The surface this nanobody covers lies mostly near the C-terminus of a Daphnia peptidyl-tRNA hydrolase, where helices bearing hydrophobic side chains and lysines sit beside a loop with exposed backbone.

Target sequence: MEWPCFNFAFGGFAFGFVVGFITPKLKSVIYNRVLVHLNQPTKMVVVVRNNLGMGKGKIASQCAHAAVECYKTGLKTDHKIVKIWLASGQPKVVVKVDTEEELLSIAAISTKKGLINCLIKDAGKTQLEPYTTTVLGIGPGKKQDIDLVTGHLKLL

Starting nanobody: QVQLVESGGGSVQAGGSLRLSCAASGYTLSTYGAGWFRQAPGKEREGVAALFIGGELAYYADSVKGRFTVSLDNAKNTVYLQMNSLKPEDTALYYCAARTSGSNGGWEPDSMDYWGQGTQVTVSA

Here is the predicted structure of the unmutated complex.
Amino acid sequence: MEWPCFNFAFGGFAFGFVVGFITPKLKSVIYNRVLVHLNQPTKMVVVVRNNLGMGKGKIASQCAHAAVECYKTGLKTDHKIVKIWLASGQPKVVVKVDTEEELLSIAAISTKKGLINCLIKDAGKTQLEPYTTTVLGIGPGKKQDIDLVTGHLKLL
Amino acid sequence: QVQLVESGGGSVQAGGSLRLSCAASGYTLSTYGAGWFRQAPGKEREGVAALFIGGELAYYADSVKGRFTVSLDNAKNTVYLQMNSLKPEDTALYYCAARTSGSNGGWEPDSMDYWGQGTQVTVSA
Repeated sequence: MEWPCFNFAFGGFAFGFVVGFITPKLKSVIYNRVLVHLNQPTKMVVVVRNNLGMGKGKIASQCAHAAVECYKTGLKTDHKIVKIWLASGQPKVVVKVDTEEELLSIAAISTKKGLINCLIKDAGKTQLEPYTTTVLGIGPGKKQDIDLVTGHLKLL
Repeated sequence: QVQLVESGGGSVQAGGSLRLSCAASGYTLSTYGAGWFRQAPGKEREGVAALFIGGELAYYADSVKGRFTVSLDNAKNTVYLQMNSLKPEDTALYYCAARTSGSNGGWEPDSMDYWGQGTQVTVSA
């Protein structure tokens, strides 16, 4: 949580005291540099298979699952973009496709372009067959990069 | 200033082929989506085919799947529609169109930012 933790991990007490006094100004400079890098908007997109007849509650739970898995994947692969996305309010957009083929095509393209993405399969405890692919999460990532891949899809 | 200029329309007998071209200036077609609509007399303008994601993904209306192919020549900034096995039902004014943003709207007339003037395709029985 604390950014950056290096100012608490590296000091001896003498230099820790001097660094502690200077650290507010250094933290301000680092914070301003981080804010400059946050000029690019971020987002996450969740793509729902609209042809499965899922009820509103099922759709919501599958989208939530996708968001959690994308977040977990992002922490391992692009920690900085996740932090930016969190700080900007975790913007998310939900869009739809009609077929599994369309969903898998978007997933493959997302992977090719280096975007965080996660396919979600249903466990089959409800109205769907076991291991049905239901949603694809994409991101967090730069808005421009995600828009190039998903901007043609209609909102749910 | 963005311009889209269609060419390649004409008359052909059923079963024939035509190739439409749409050259763009002032905008790079491969960015957010470019492709084709058509409007038959007395009908609303409908999406026919489009390329998204820099040409990596193609969309086709069900009525044209397997007969029409959309393609992009990046060097010429030109999108093409190869129309094979043409039917009288394909008779329409064909429009080139392009999107300039990643806003979610699908391949629908309301979501297009630029339009060509149209080129007539007539397919006789």

Every binding outcome here, like every structure, is a computational prediction and has not been measured. Residues are numbered sequentially along each chain, without an antibody numbering scheme.

At the start, the binder's CDR1 lies against target Asp147 and Leu148, CDR2 reaches from target His152 to Lys112 and Lys113, and CDR3 follows the target from Thr150 to Leu155. Each step mutates the reference, the best design so far, and is judged against it.

## Step 1: Y32F and N104V

What happens when the binder gives up polar groups through Y32F in CDR1 and N104V in CDR3?

Result: The calculation strongly disfavors the pair and cannot place the binder reliably. Tyr32 rests against target Asp147 and Leu148, while Asn104 hydrogen-bonds to the backbone of target Thr150, Gly151 and Leu153. A valine side chain cannot make those bonds, a plausible cost, though the missing tyrosine hydroxyl may also matter.

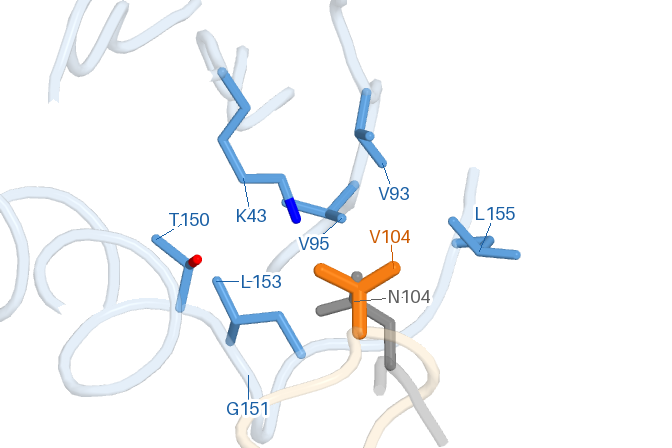
N104V is shown with the old side chain gray, the new one orange, and target residues including Thr150, Gly151 and Leu153 blue. The close-ups each come from a single predicted structure, whose polar contacts are dashed; the discussion ignores those that don't recur across predictions.

## Step 2: G106V

How does CDR3 respond to a branched side chain, with G106V?

Result: This mutation is strongly disfavored. Gly106 only grazes target His152, Leu153 and Lys154, and the valine variant has no dependable binding mode. Valine may crowd the target loop or restrict a backbone shape that glycine allows.

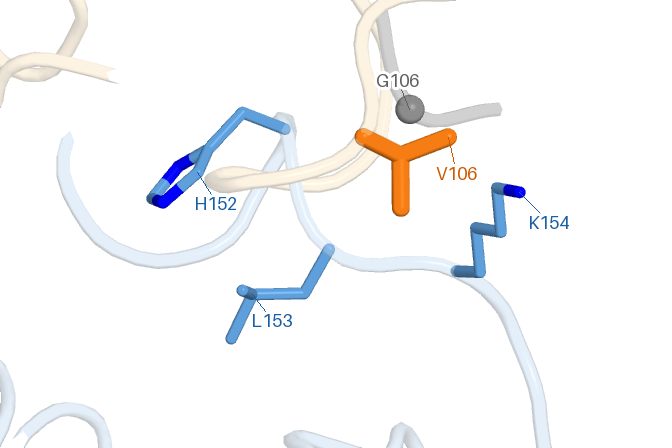
G106V is laid onto the reference pose beside target His152, Leu153 and Lys154.

## Step 3: E56Y and L57N

What if CDR2 takes an aromatic ring and an amide, through E56Y and L57N?

Result: The variant is disfavored by a wide margin, and its placement is uncertain. In the reference, Glu56 forms salt bridges with target Lys112 and Lys113, and Leu57 leans on target His152. Losing either the negative charge or the hydrophobic contact could be responsible.

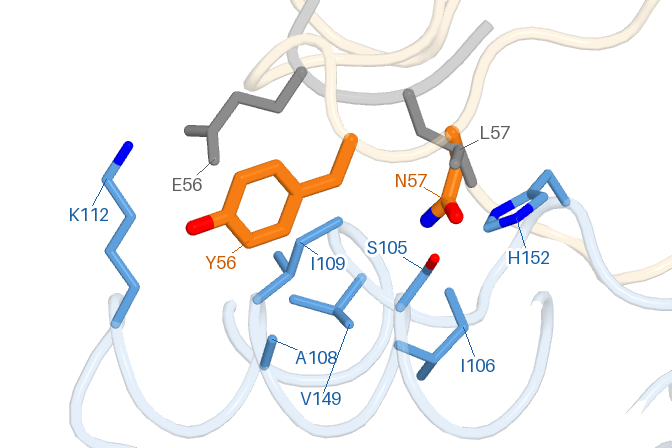
E56Y and L57N are overlaid on the reference pose near target Ile109, Lys112 and His152.

## Step 4: I53L and S103K

Where do I53L in CDR2 and S103K in CDR3 leave the design?

Result: Together they are disfavored, with no reliable pose emerging. Ile53 nestles among target Ile109, Val149 and His152, whereas Ser103 just brushes target Gly151. Leucine's different branching may fit the hydrophobic patch less well, or a long, positive side chain may be unwelcome near a surface carrying lysines.

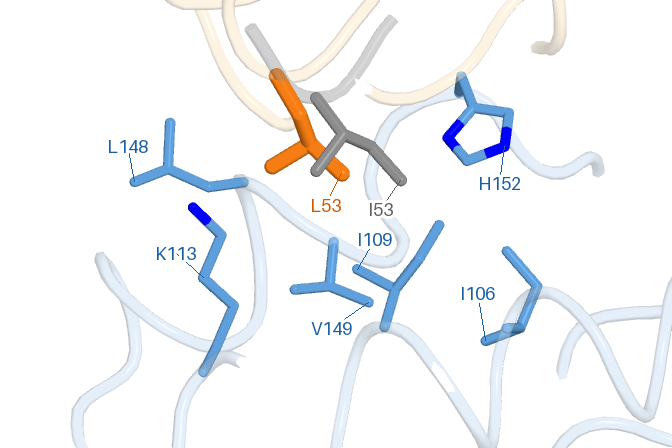
I53L appears among target residues including Ile109, Val149 and His152.

## Step 5: F52N

What follows from exchanging a CDR2 ring for a small amide, with F52N?

Result: The calculation heavily disfavors the exchange. Phe52 lies against target His152, and with asparagine the model settles on no clear arrangement. Because this mutation comes alone, it suggests that a broad nonpolar face against the histidine helps hold the interface together.

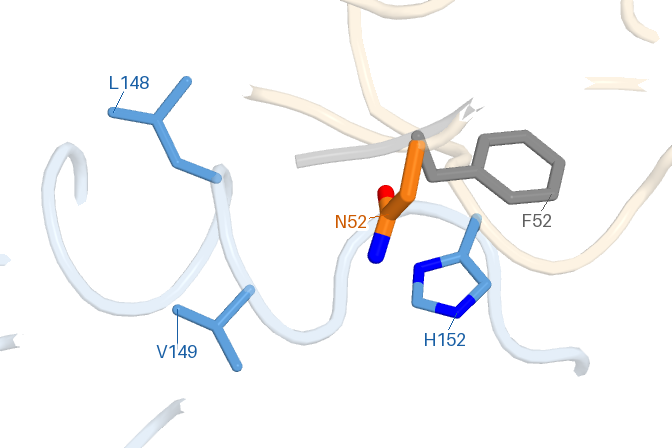
F52N is superimposed on the reference pose with target Leu148, Val149 and His152.

## Step 6: G102P

Suppose G102P stiffens CDR3: how does the design fare?

Result: In the starting design, proline is strongly disfavored. Gly102 makes only glancing contact with target Asp147 and Gly151, and the variant cannot be positioned with confidence. Such light contacts explain little, though the loop in its present sequence may not accommodate the restriction.

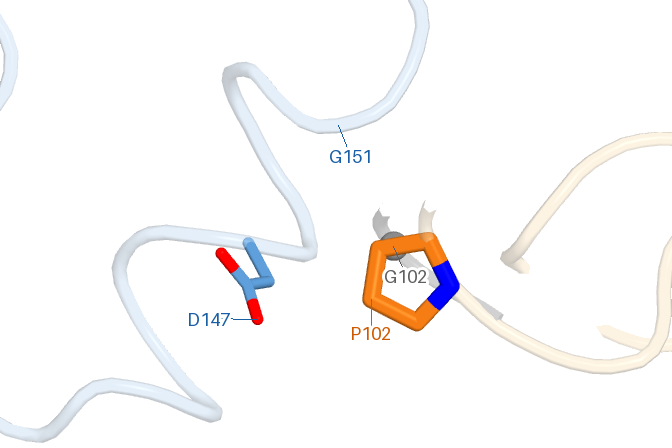
G102P is shown beside target Asp147 and Gly151.

## Step 7: S103N

What does a somewhat larger polar side chain do in CDR3, with S103N?

Result: S103N is favored by the calculation, and this variant becomes the reference. Asn103, like the serine, only skims target Gly151, so the differences lie nearby. Binder Asn104 now hydrogen-bonds to the backbone of target Gly151 through its own backbone instead of its side chain, and loses its packing against target Leu153. Binder Arg99 also loses its hydrogen bond to that glycine. The benefit may therefore be indirect, arising from how the loop sits.

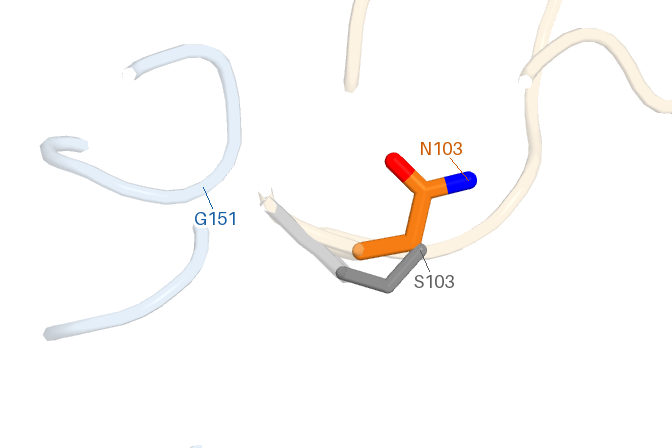
S103N is shown next to target Gly151.

## Step 8: T31I and Y32L

With Asn103 carried forward, what comes of making CDR1 more aliphatic through T31I and Y32L?

Result: The calculation disfavors this combination. Thr31 lightly touches target Leu148, while Ile31 finds no consistent partner. Leu32 keeps the tyrosine's contact with target Leu148 but loses the one with Asp147. Reduced coverage of this helix may explain the decline, though this step cannot separate the two mutations.

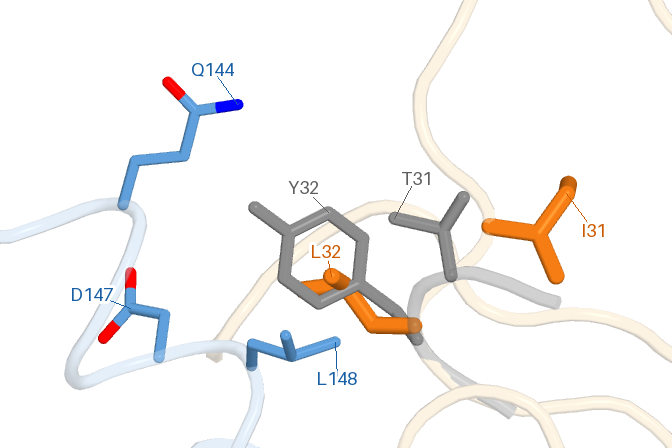
T31I and Y32L are drawn with target Gln144, Asp147 and Leu148.

## Step 9: E56M

How does a flexible, uncharged side chain serve in CDR2, with E56M?

Result: Methionine is disfavored. The salt bridges from Glu56 to target Lys112 and Lys113 disappear, and the binder adopts a different pose, with Met56 against target Leu104 and Ala108. The charge pairing probably helps orient the binder, and the new hydrophobic contacts do not appear to compensate.

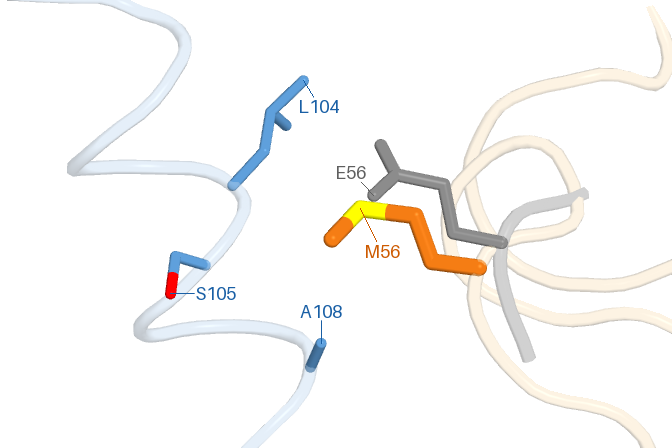
E56M is shown near target Leu104, Ser105 and Ala108, with the old binder laid onto the new pose.

## Step 10: G102N and G105Y

What happens when two CDR3 glycines acquire side chains, through G102N and G105Y?

Result: The pair is heavily disfavored and leaves the pose unresolved. Gly102 sits at the fringe of target Asp147 and Gly151, and Gly105 at the fringe of target Gly151 and Lys154. Added bulk or lost backbone freedom could disturb the loop, but the effect cannot be assigned to either position.

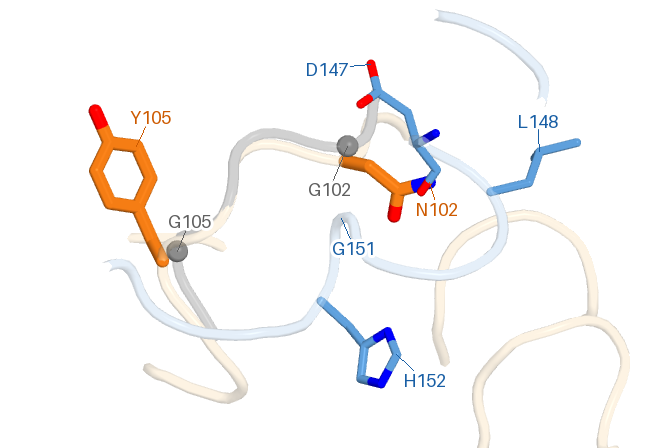
G102N and G105Y appear with target Asp147, Leu148, Gly151 and His152.

## Step 11: E56Q and N103Q

How much do two conservative mutations matter, E56Q in CDR2 and N103Q in CDR3?

Result: They are strongly disfavored, and no trustworthy complex is predicted. Gln56 keeps roughly the shape of glutamate but lacks the charge that pairs with target Lys112 and Lys113, consistent with the decline seen for methionine. Lengthening Asn103, which hardly meets target Gly151, could also unsettle CDR3.

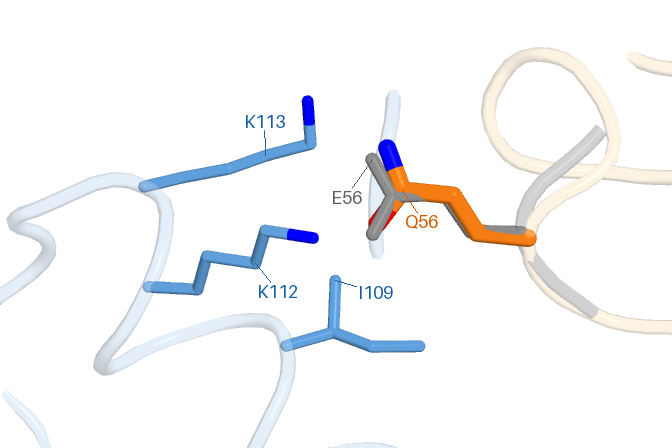
E56Q is drawn with target Ile109, Lys112 and Lys113.

## Step 12: T31Y and F52W

What about large aromatic side chains, with T31Y in CDR1 and F52W in CDR2?

Result: By a large margin, the calculation disfavors them. Thr31 has only a faint contact with target Leu148, and Phe52 sits against target His152. The variant's placement is too uncertain to trace new contacts, but either ring may be too bulky for its site.

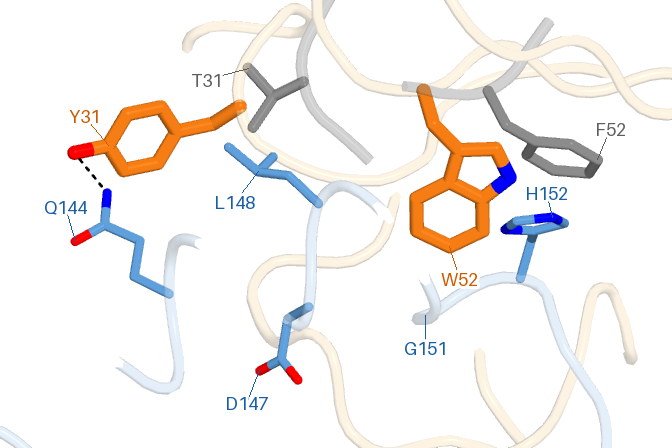
T31Y and F52W are shown with target residues including Asp147, Leu148 and His152.

## Step 13: N104H

What changes when N104H puts a polar ring in CDR3?

Result: The calculation is essentially indifferent, so the reference keeps Asn104. Histidine preserves the hydrogen bonds to the backbone of target Thr150, Gly151 and Leu153. It adds a hydrogen bond to target Lys43 and packing against Val93, Val95 and Thr150. Why the additions bring no clear gain is not evident from the contacts.

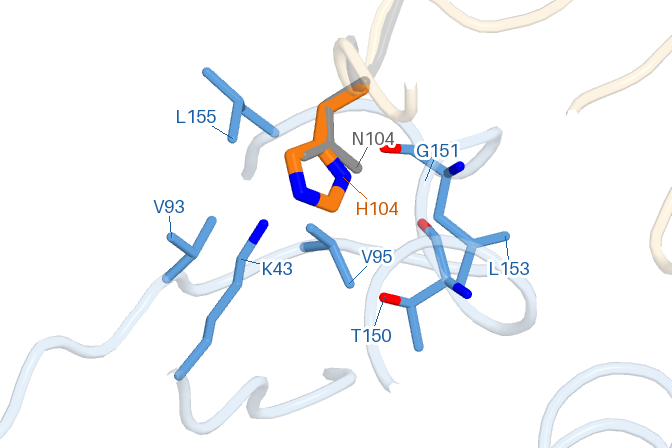
N104H appears amid target residues including Lys43, Val93, Val95 and Thr150.

## Step 14: T31F

How does an aromatic ring on its own fare in CDR1, with T31F?

Result: Phenylalanine is disfavored. Phe31 rests against target Leu148, which threonine scarcely reaches, so the contacts do not explain the decline. An added hydrophobic contact need not improve predicted binding.

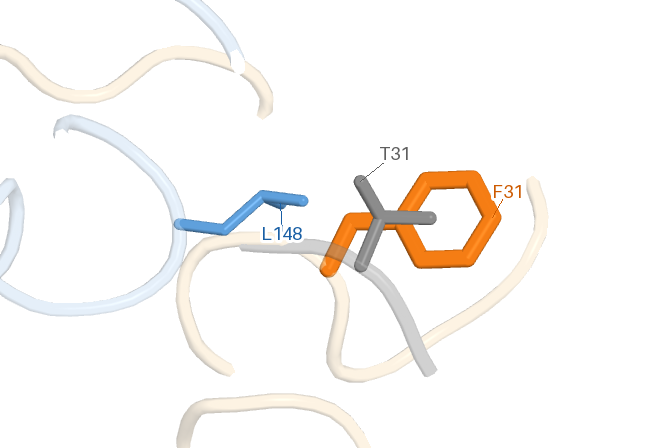
T31F is shown beside target Leu148.

## Step 15: G102P and N104H

What happens when G102P and N104H arrive together, flanking Asn103 in CDR3?

Result: The calculation favors the pair, and both enter the reference. Pro102 now presses against target Asp147 and Gly151, which glycine only grazes. His104 retains the hydrogen bonds to the target backbone and adds packing against target Val95 and Leu153, while binder Tyr32 loses its contact with target Leu148.

Since N104H alone is neutral, proline appears to make the difference here. Yet it is strongly disfavored in step 6, so its value seems to depend on Asn103, His104 or both, perhaps because they give the loop a shape that proline can stabilize.

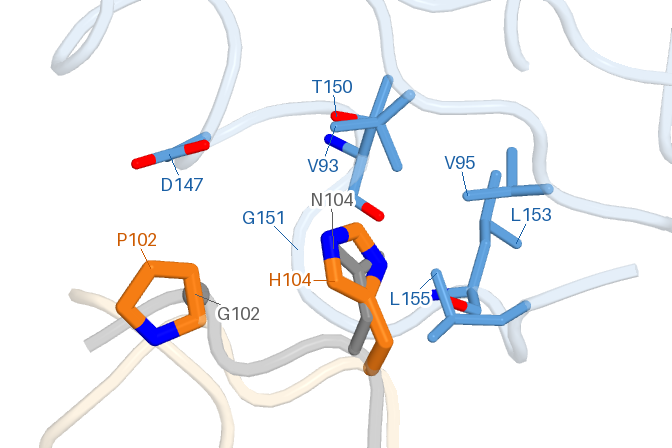
G102P and N104H are drawn with target residues including Val95, Asp147, Gly151 and Leu153.

The best design overall carries G102P, S103N and N104H. It is strongly favored over the start, and its interface is predicted with confidence.

Final nanobody: QVQLVESGGGSVQAGGSLRLSCAASGYTLSTYGAGWFRQAPGKEREGVAALFIGGELAYYADSVKGRFTVSLDNAKNTVYLQMNSLKPEDTALYYCAARTSPNHGGWEPDSMDYWGQGTQVTVSA

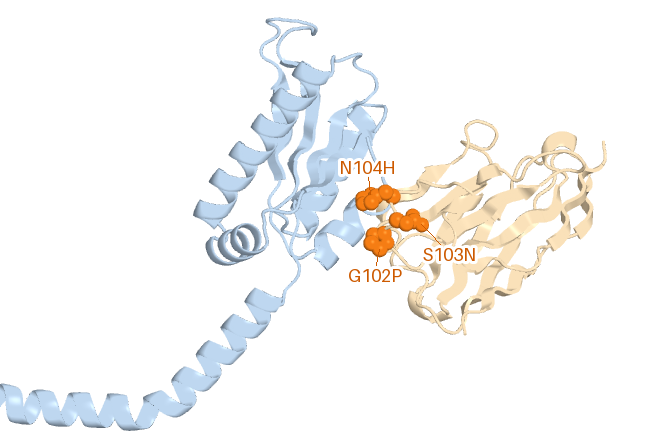
The whole final complex shows the target in pale blue and the binder in pale orange, with side chains that differ from the start as orange spheres.

Against this target, the predictions favor a CDR3 fitted to the C-terminal loop. Binder position 104 suits a side chain that can both pack and hydrogen-bond to backbone, as asparagine and histidine do, and the best combination tried is Pro102, Asn103 and His104. Binder Gly106, whose backbone bonds to that of target His152 in the final model, is best left small. Binder Glu108 pairs with target Lys154, though no step tests it.

In CDR2, the predictions favor a negative charge at position 56, facing target Lys112 and Lys113. They also favor keeping the binder's hydrophobic Phe52, Ile53 and Leu57 around target His152, with the clearest evidence for Phe52. In CDR1, Thr31 and Tyr32 remain preferred over the alternatives tried.

The changes to avoid in the binder, by these calculations, are neutralizing Glu56, making position 52 small and polar, adding bulk at 31 or 106, and introducing Pro102 without regard to its neighbors.